How does a small helical protein hold on to a surface where carboxylates lie beside greasy side chains? Charges need water or a polar partner, while hydrocarbon is better buried, and a binder has to satisfy both. This is the problem posed by our site on a DUF1902 domain-containing protein from Burkholderiaceae.

The target sequence: MQMQQGTPFKILDFPDMGVAYYAVWDEDTETYWIYDGADQDTADAVGEAHSVYSAKAIAKEAAEALMS

The starting minibinder, 94 residues long: SRRRRLVARQLLRIAVRILRRGGADKAEVRRTRDEMAKALRKLLGDPRFREIKERMLALLRELARTPPDDRRALRAAARKLRRLVEEMKRAAAQ

The two are predicted to dock like this:
């Protein structure tokens, strides 16, 4: 698996709601920061994880909390 | 609750997106976000929290069906959001 610092990627997408979740790898902390949008300037992460698998689970948790 | 705090953070970012798409400048976005954040903190234990979430999601669904260049519809969604924020502030003050 290729790790890239600072380049956000879409880890979960709900286009019928206009909602998507993004993850960004931070090499210094070995952490994926999960965001509920591409704009990271004004918002805290919705969660964090140390693997892509866990990052997707965090995004799913945030989505389920919002949509249920 | 931890679950409601997670939802509240997401609702704040949703609100910012709606305001920006509706043409609000940076100062209005920040002011409205800050007012909404204060209200949401007081409403975390309030039964109206779920109704507020559902109204925000309805606005998102409306925007997902709206052409991205339909400026009248985008401004209307932002007005609905501002009215909701005012209702939240009143509820938080009770």
């Amino acid at each position: 698996m290729q790790m890239q610092q600072g380049t956000p990627f879409k880890i979960l997408d709900f286009p019928d709601m206009g909602v998507a979740y993004y993850a960004v790898w931070d090499e210094d902390t070995e952490t994926y920061w999960i965001y509920d949008g591409a704009d990271q300037d004004t918002a805290d992460a919705v969660g964090e994880a140390h693997s892509v698998y866990s990052a997707k689970a965090i995004a799913k948790e945030a989505a389920e909390a919002l949509m249920s | 609750s931890r679950r409601r705090r997670l939802v509240a953070r997401q609702l704040l970012r949703i609100a910012v997106r709606i305001l920006r798409r509706g043409g609000a400048d940076k100062a209005e976005v920040r002011r409205t976000r800050d007012e909404m954040a204060k209200a949401l903190r007081k409403l975390l234990g309030d039964p109206r929290f779920r109704e507020i979430k559902e109204r925000m999601l309805a606005l998102l669904r409306e925007l997902a069906r709206t052409p991205p260049d339909d400026r009248r519809a985008l401004r209307a969604a932002a007005r609905k959001l501002r009215r909701l924020v005012e209702e939240m502030k009143r509820a938080a003050a009770q």

Binder helices 1 and 3 face the site, which includes the target's acidic loop around D36 and D39 and its nonpolar M17, V46 and L66. All structures and changes in binding here are computed, and none is measured. Each candidate is built on the current lead, initially the starting design, and compared with it.

Q: What happens with R20L+L57F, in helices 1 and 3?

A: The pair is predicted to be very harmful. Leucine cannot keep binder R20's salt bridge to target D39, and phenylalanine adds bulk where L57 rests on target M17 and L66. The candidate has no reliable placement, so its contacts are unknown.

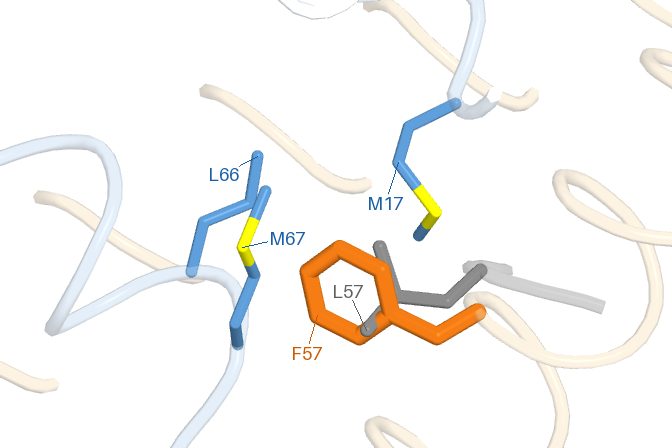
L57F near target M17, L66 and M67, with the old side chain gray, the new one orange and target residues blue. These views use one predicted model apiece and draw its polar contacts as dashes; the text counts only contacts that most of the models share.

Q: And R20F+L57Y at the same positions?

A: The modelled interaction gets much weaker. Again the charge facing target D39 disappears, and a ring replaces the leucine beside target M17 and L66. With the pose uncertain, either could be responsible.

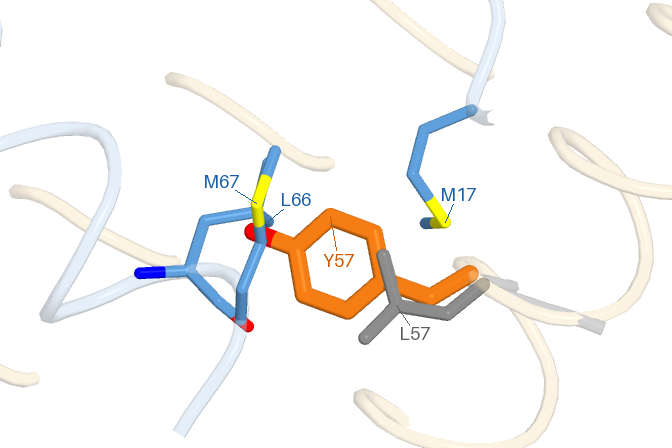
L57Y laid onto the earlier pose, beside target M17, L66 and M67.

Q: How does Q10N+R13K+R61Q fare?

A: It is predicted to bind far more weakly, without a dependable pose. Binder Q10 hydrogen-bonds to target Y21 and the A62 backbone, which the shorter asparagine may not reach. Lysine keeps R13's charge toward target D36 but changes its shape, and glutamine replaces an arginine lying on target M17.

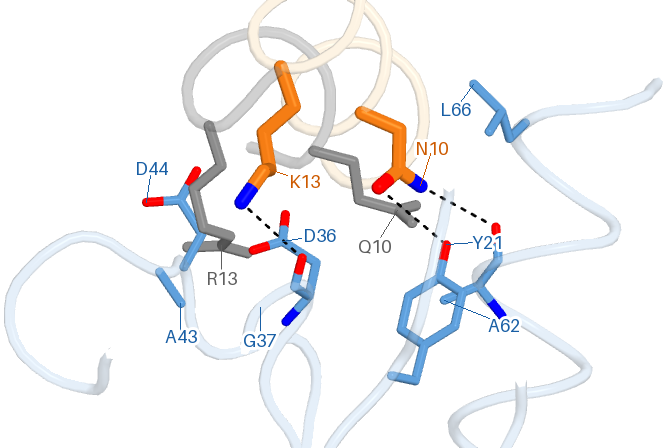
R13K+Q10N among target Y21, D36, A43, A62 and L66.

Q: What about R9V+R13N, both in helix 1?

A: This is predicted to be helpful, and becomes the current lead. Binder N13 trades arginine's salt bridge with target D36 for hydrogen bonds to D36 and the D44 backbone, still packing on D36 and A43. Position 9 only grazes the target before and after. Binder R17 shifts its backbone hydrogen bond from target G18 to D36, while L6 gains packing on target E61 and Q10 on target V46. Smaller side chains may let the helix sit more snugly.

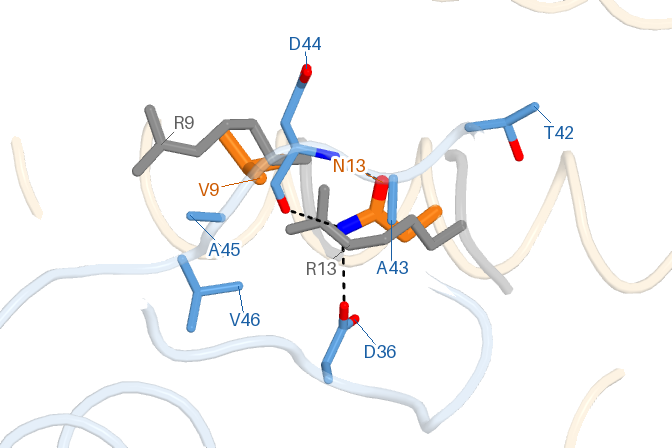
R13N+R9V beside target D36, A43, D44, A45 and V46.

Q: What does R2Y+L60M do, in helices 1 and 3?

A: The modelled interaction gets stronger, and both replacements are carried forward. Binder Y2 exchanges a salt bridge with target E61 for a hydrogen bond plus packing, as a ring bearing a hydroxyl can. Flexible M60 packs on target M17, whereas leucine lay on V19. Binder R17 gains a salt bridge to target D36, though I14 loses its packing on target L66. The credit cannot be divided.

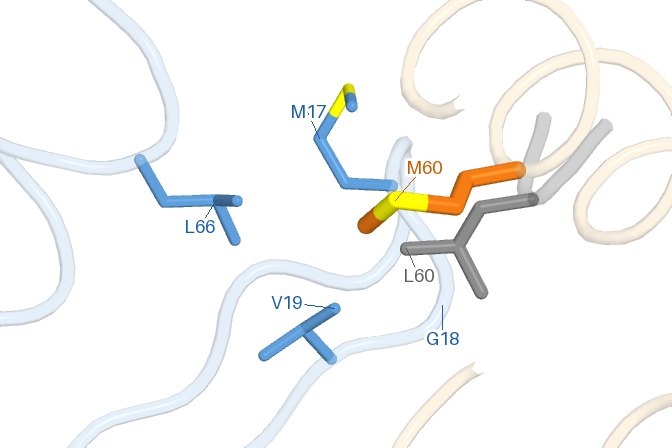
L60M near target M17, G18, V19 and L66.

Q: Suppose we make Y2R+Q10L in helix 1?

A: The candidate is predicted to bind much more weakly. Binder L10 keeps glutamine's packing on target D36, V46, A62 and L66, but cannot hydrogen-bond to Y21 or the A62 backbone, plausibly leaving those groups covered and unpaired. The restored R2 finds no steady partner. Binder L6 also slips off target V46 and E61, and K53 loses its bond to the target's A65 backbone.

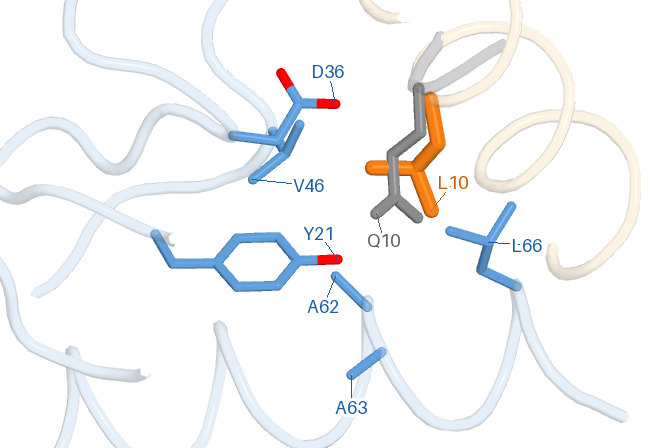
Q10L surrounded by target Y21, D36, V46, A62 and L66.

Q: What follows from V7F+A64Y, in helices 1 and 3?

A: The modelled interaction weakens sharply, and the pose becomes uncertain. Binder V7 fits against target A65 and L66, and A64 against target M17. Rings in place of these small side chains may hold the surfaces apart.

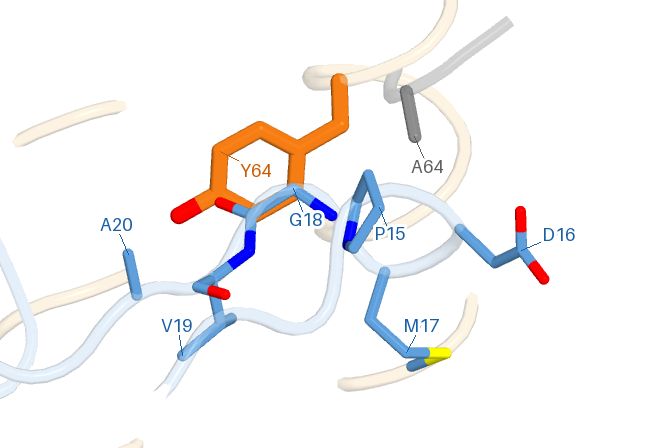
A64Y laid onto the earlier pose, near target P15, D16, M17 and V19.

Q: How about Q10L+K53L+L57K?

A: Together they are predicted to be very harmful, with no trustworthy pose. Leucines can make neither Q10's hydrogen bonds nor those from binder K53 to the backbone of target A65, L66 and S68. Lysine also brings charge to where L57 packs on target M17 and L66, but its own effect cannot be separated.

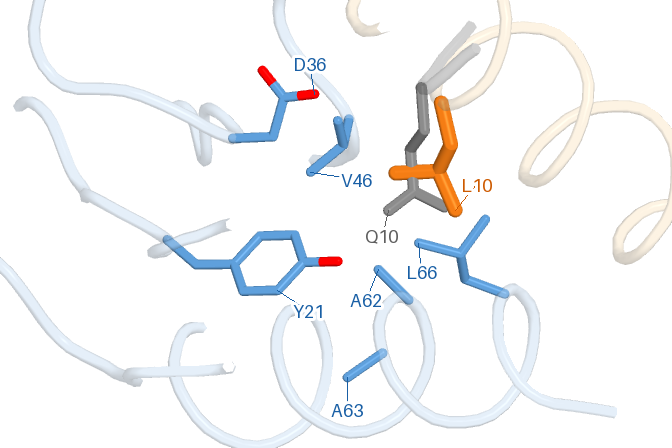
Q10L beside target Y21, D36, V46, A62 and L66.

Q: Where does V7T+R20Q+A64F take us?

A: To a much weaker modelled interaction, with no settled placement. Threonine puts a hydroxyl into V7's nonpolar contact, and phenylalanine may crowd target M17. Glutamine lacks the charge of binder R20, which in the current lead pairs with target D39 and hydrogen-bonds to T42.

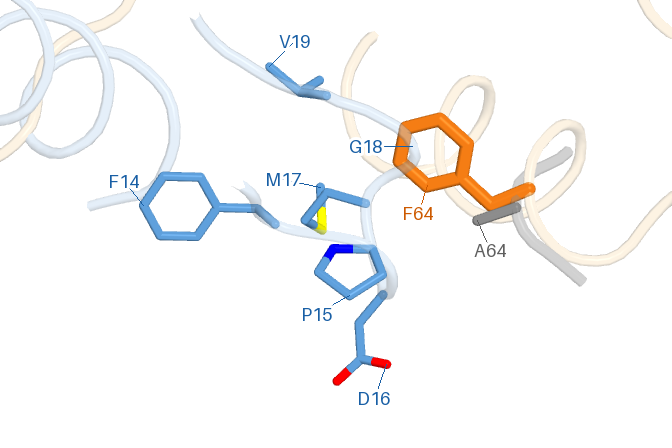
A64F laid onto the earlier pose, near target F14, P15, D16 and M17.

Q: What is the effect of R20M+K53H+R61P?

A: Binding is predicted to be far weaker, and the geometry is unresolved. Methionine cannot form a salt bridge with target D39, and histidine may fall short of the target backbone that K53 reaches. Proline, lacking a backbone NH, could distort binder helix 3 beside target M17.

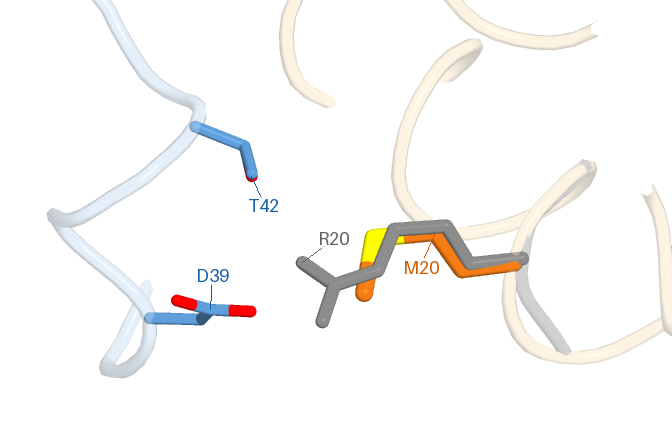
R20M laid onto the earlier pose, by target D39 and T42.

Q: What do we expect of R3Q+Q10I+A64V?

A: The set is predicted to be strongly harmful, and yields no reliable pose. Binder R3 lies across target A65 and hydrogen-bonds to S68 and the E64 backbone, a span glutamine may not cover. Isoleucine removes Q10's amide, and valine adds branching against target M17.

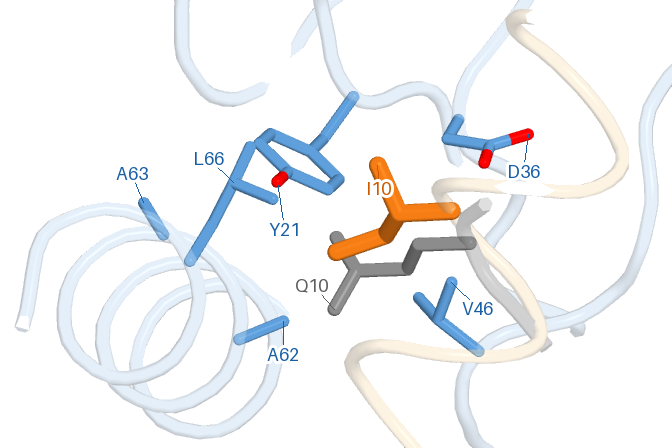
Q10I among target Y21, D36, V46, A62 and L66.

Q: And I14R+K53Y, in helices 1 and 3?

A: The modelled interaction gets far weaker. Binder I14 only brushes target V19, D36 and L66, so arginine brings a long, charged chain into partly greasy surroundings. Tyrosine is probably a poor substitute for K53's flexible reach to the target backbone, though no clear pose exists to confirm this.

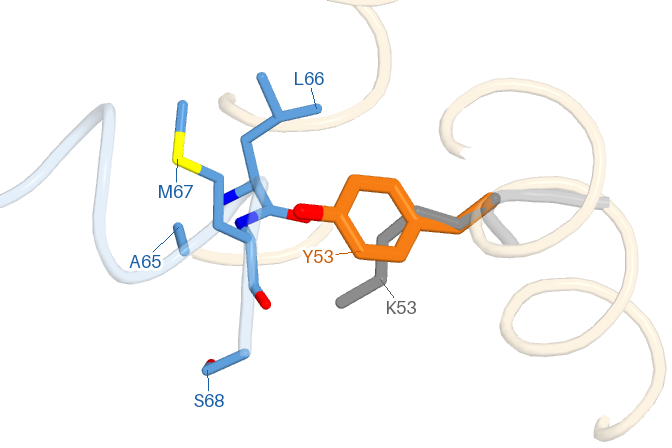
K53Y laid onto the earlier pose, next to target A65, L66, M67 and S68.

Q: What comes of R3H+Q10D+M60V?

A: It is predicted to bind much more weakly and cannot be placed with confidence. Aspartate puts negative charge beside target D36 and cannot donate hydrogen bonds as Q10 does. Histidine and valine shorten the side chains that reach target S68 and M17, respectively.

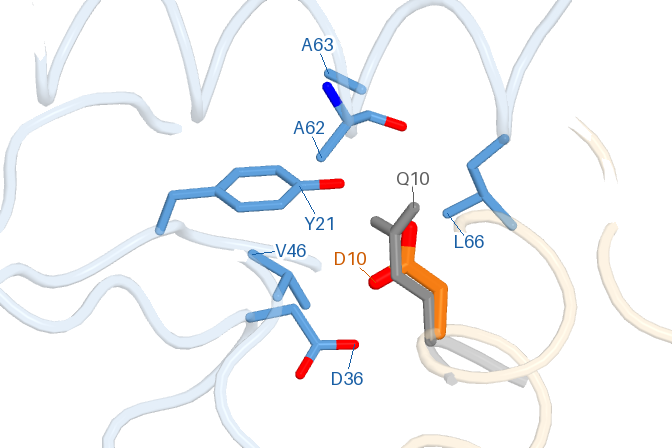
Q10D near target Y21, D36, V46, A62 and L66.

Q: How does R33I+M60L, in helices 2 and 3, compare?

A: It is predicted to be harmful, though less so than the previous candidate. Binder R33's salt bridge with target D44 is lost, and isoleucine makes no lasting contact. L60 returns from target M17 to V19. Binder R17's salt bridge to target D36 also goes, as do the bonds from R3 and K53 to the backbone of target E64 and A65, suggesting a wider loosening.

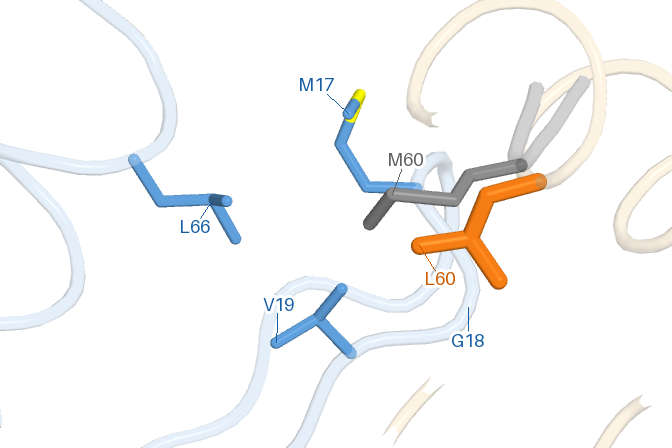
M60L beside target M17, G18, V19 and L66.

Q: What if we try Q10R+L57N?

A: The modelled interaction becomes much weaker, with no dependable pose. Arginine could in principle pair with target D36, but may be too large for Q10's enclosed position. Asparagine offers target M17 less hydrocarbon than leucine does.

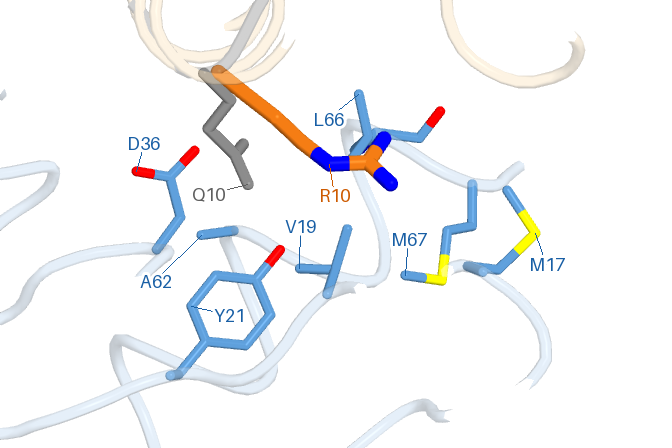
Q10R laid onto the earlier pose, among target Y21, D36, A62 and L66.

Q: What happens with V16M+R50E+L57K?

A: This candidate is predicted to bind more tightly and becomes the current lead. Binder K57 keeps leucine's packing on target M17, swaps L66 for M67, and hydrogen-bonds to the backbone of M67 and S68, while K53 lets go of target L66. Binder R17 gains packing on target D36 and D39 and a salt bridge to D39. Position 16 still just skims target T42, and position 50 loses a faint touch on target S68, so their contacts explain little.

Lysine seems to suit this spot by offering both a greasy stem and a polar tip. Its earlier poor showing with Q10L+K53L may reflect those companions.

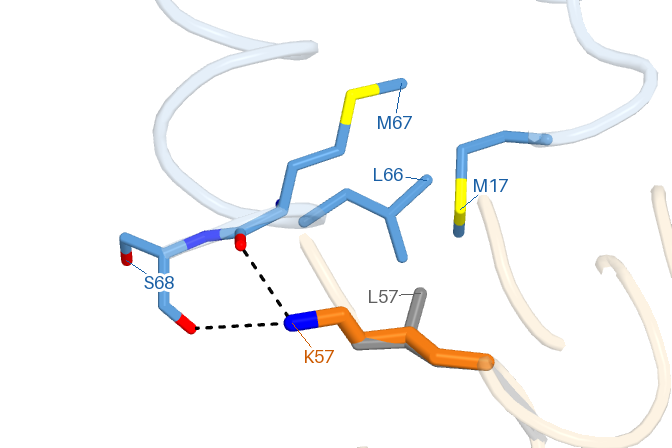
L57K next to target M17, L66, M67 and S68.

Q: And K57L+R61D, both in helix 3?

A: The pair is predicted to be very harmful, leaving the pose unresolved. Leucine gives up K57's bonds to the target backbone, while aspartate replaces R61's long stem on target M17 with a short acid near target D16. Earlier leads tolerate leucine, which casts suspicion on R61D without isolating it.

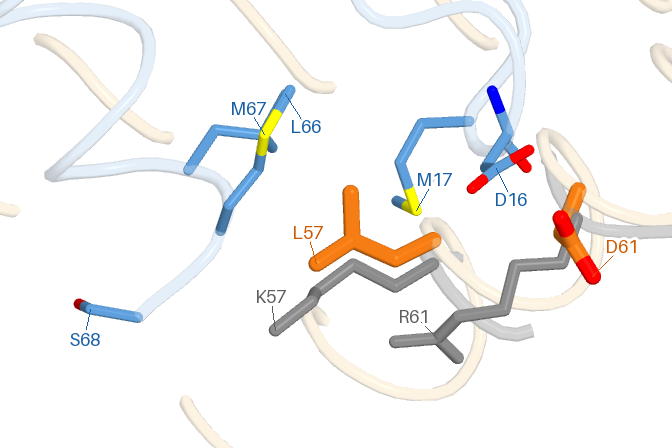
K57L+R61D laid onto the earlier pose, near target D16, M17, M67 and S68.

The best design overall carries R2Y+R9V+R13N+V16M+R50E+L57K+L60M. It is predicted to bind far more tightly than the starting design, with a confidently modelled interface.

Its sequence: SYRRRLVAVQLLNIAMRILRRGGADKAEVRRTRDEMAKALRKLLGDPRFEEIKERMKALMRELARTPPDDRRALRAAARKLRRLVEEMKRAAAQ

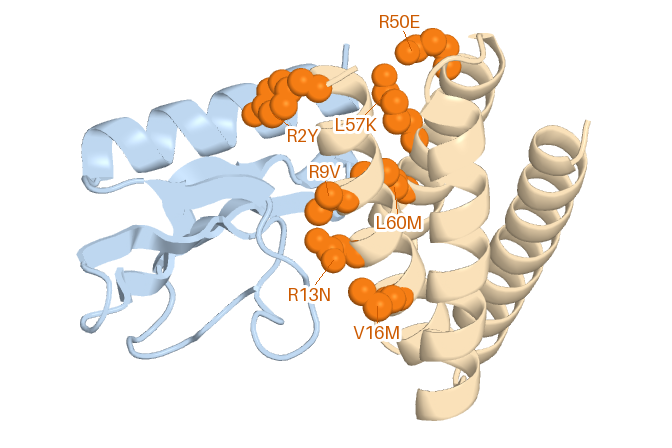
The final complex, with the target pale blue, the binder pale orange and side chains that differ from the start as orange spheres.

So what does this target want? Since replacements always come in groups, each preference is an inference. In binder helix 1, the predictions favor glutamine at position 10, pairing with target Y21 and the A62 backbone, with L6 and V7 supplying compact nonpolar packing nearby. They favor Y2 against target E61 and a long donor, R3, reaching the target's E64 backbone and S68. The acidic loop is served by short, neutral N13 together with R17, R20 and helix 2's R33, which pair with target D36, D39 and D44.

In binder helix 3, the predictions favor lysines at 53 and 57 to hydrogen-bond to the backbone at the end of the target chain. Around target M17 they favor flexible M60, the long stem of R61 and small A64.

They disfavor combinations that replace binder Q10, remove the charge at 20 or 33, exchange K53, put rings at 7, 57 or 64, or place an acid or proline at 61. The favored pattern is close nonpolar packing that still gives the target's polar groups a partner.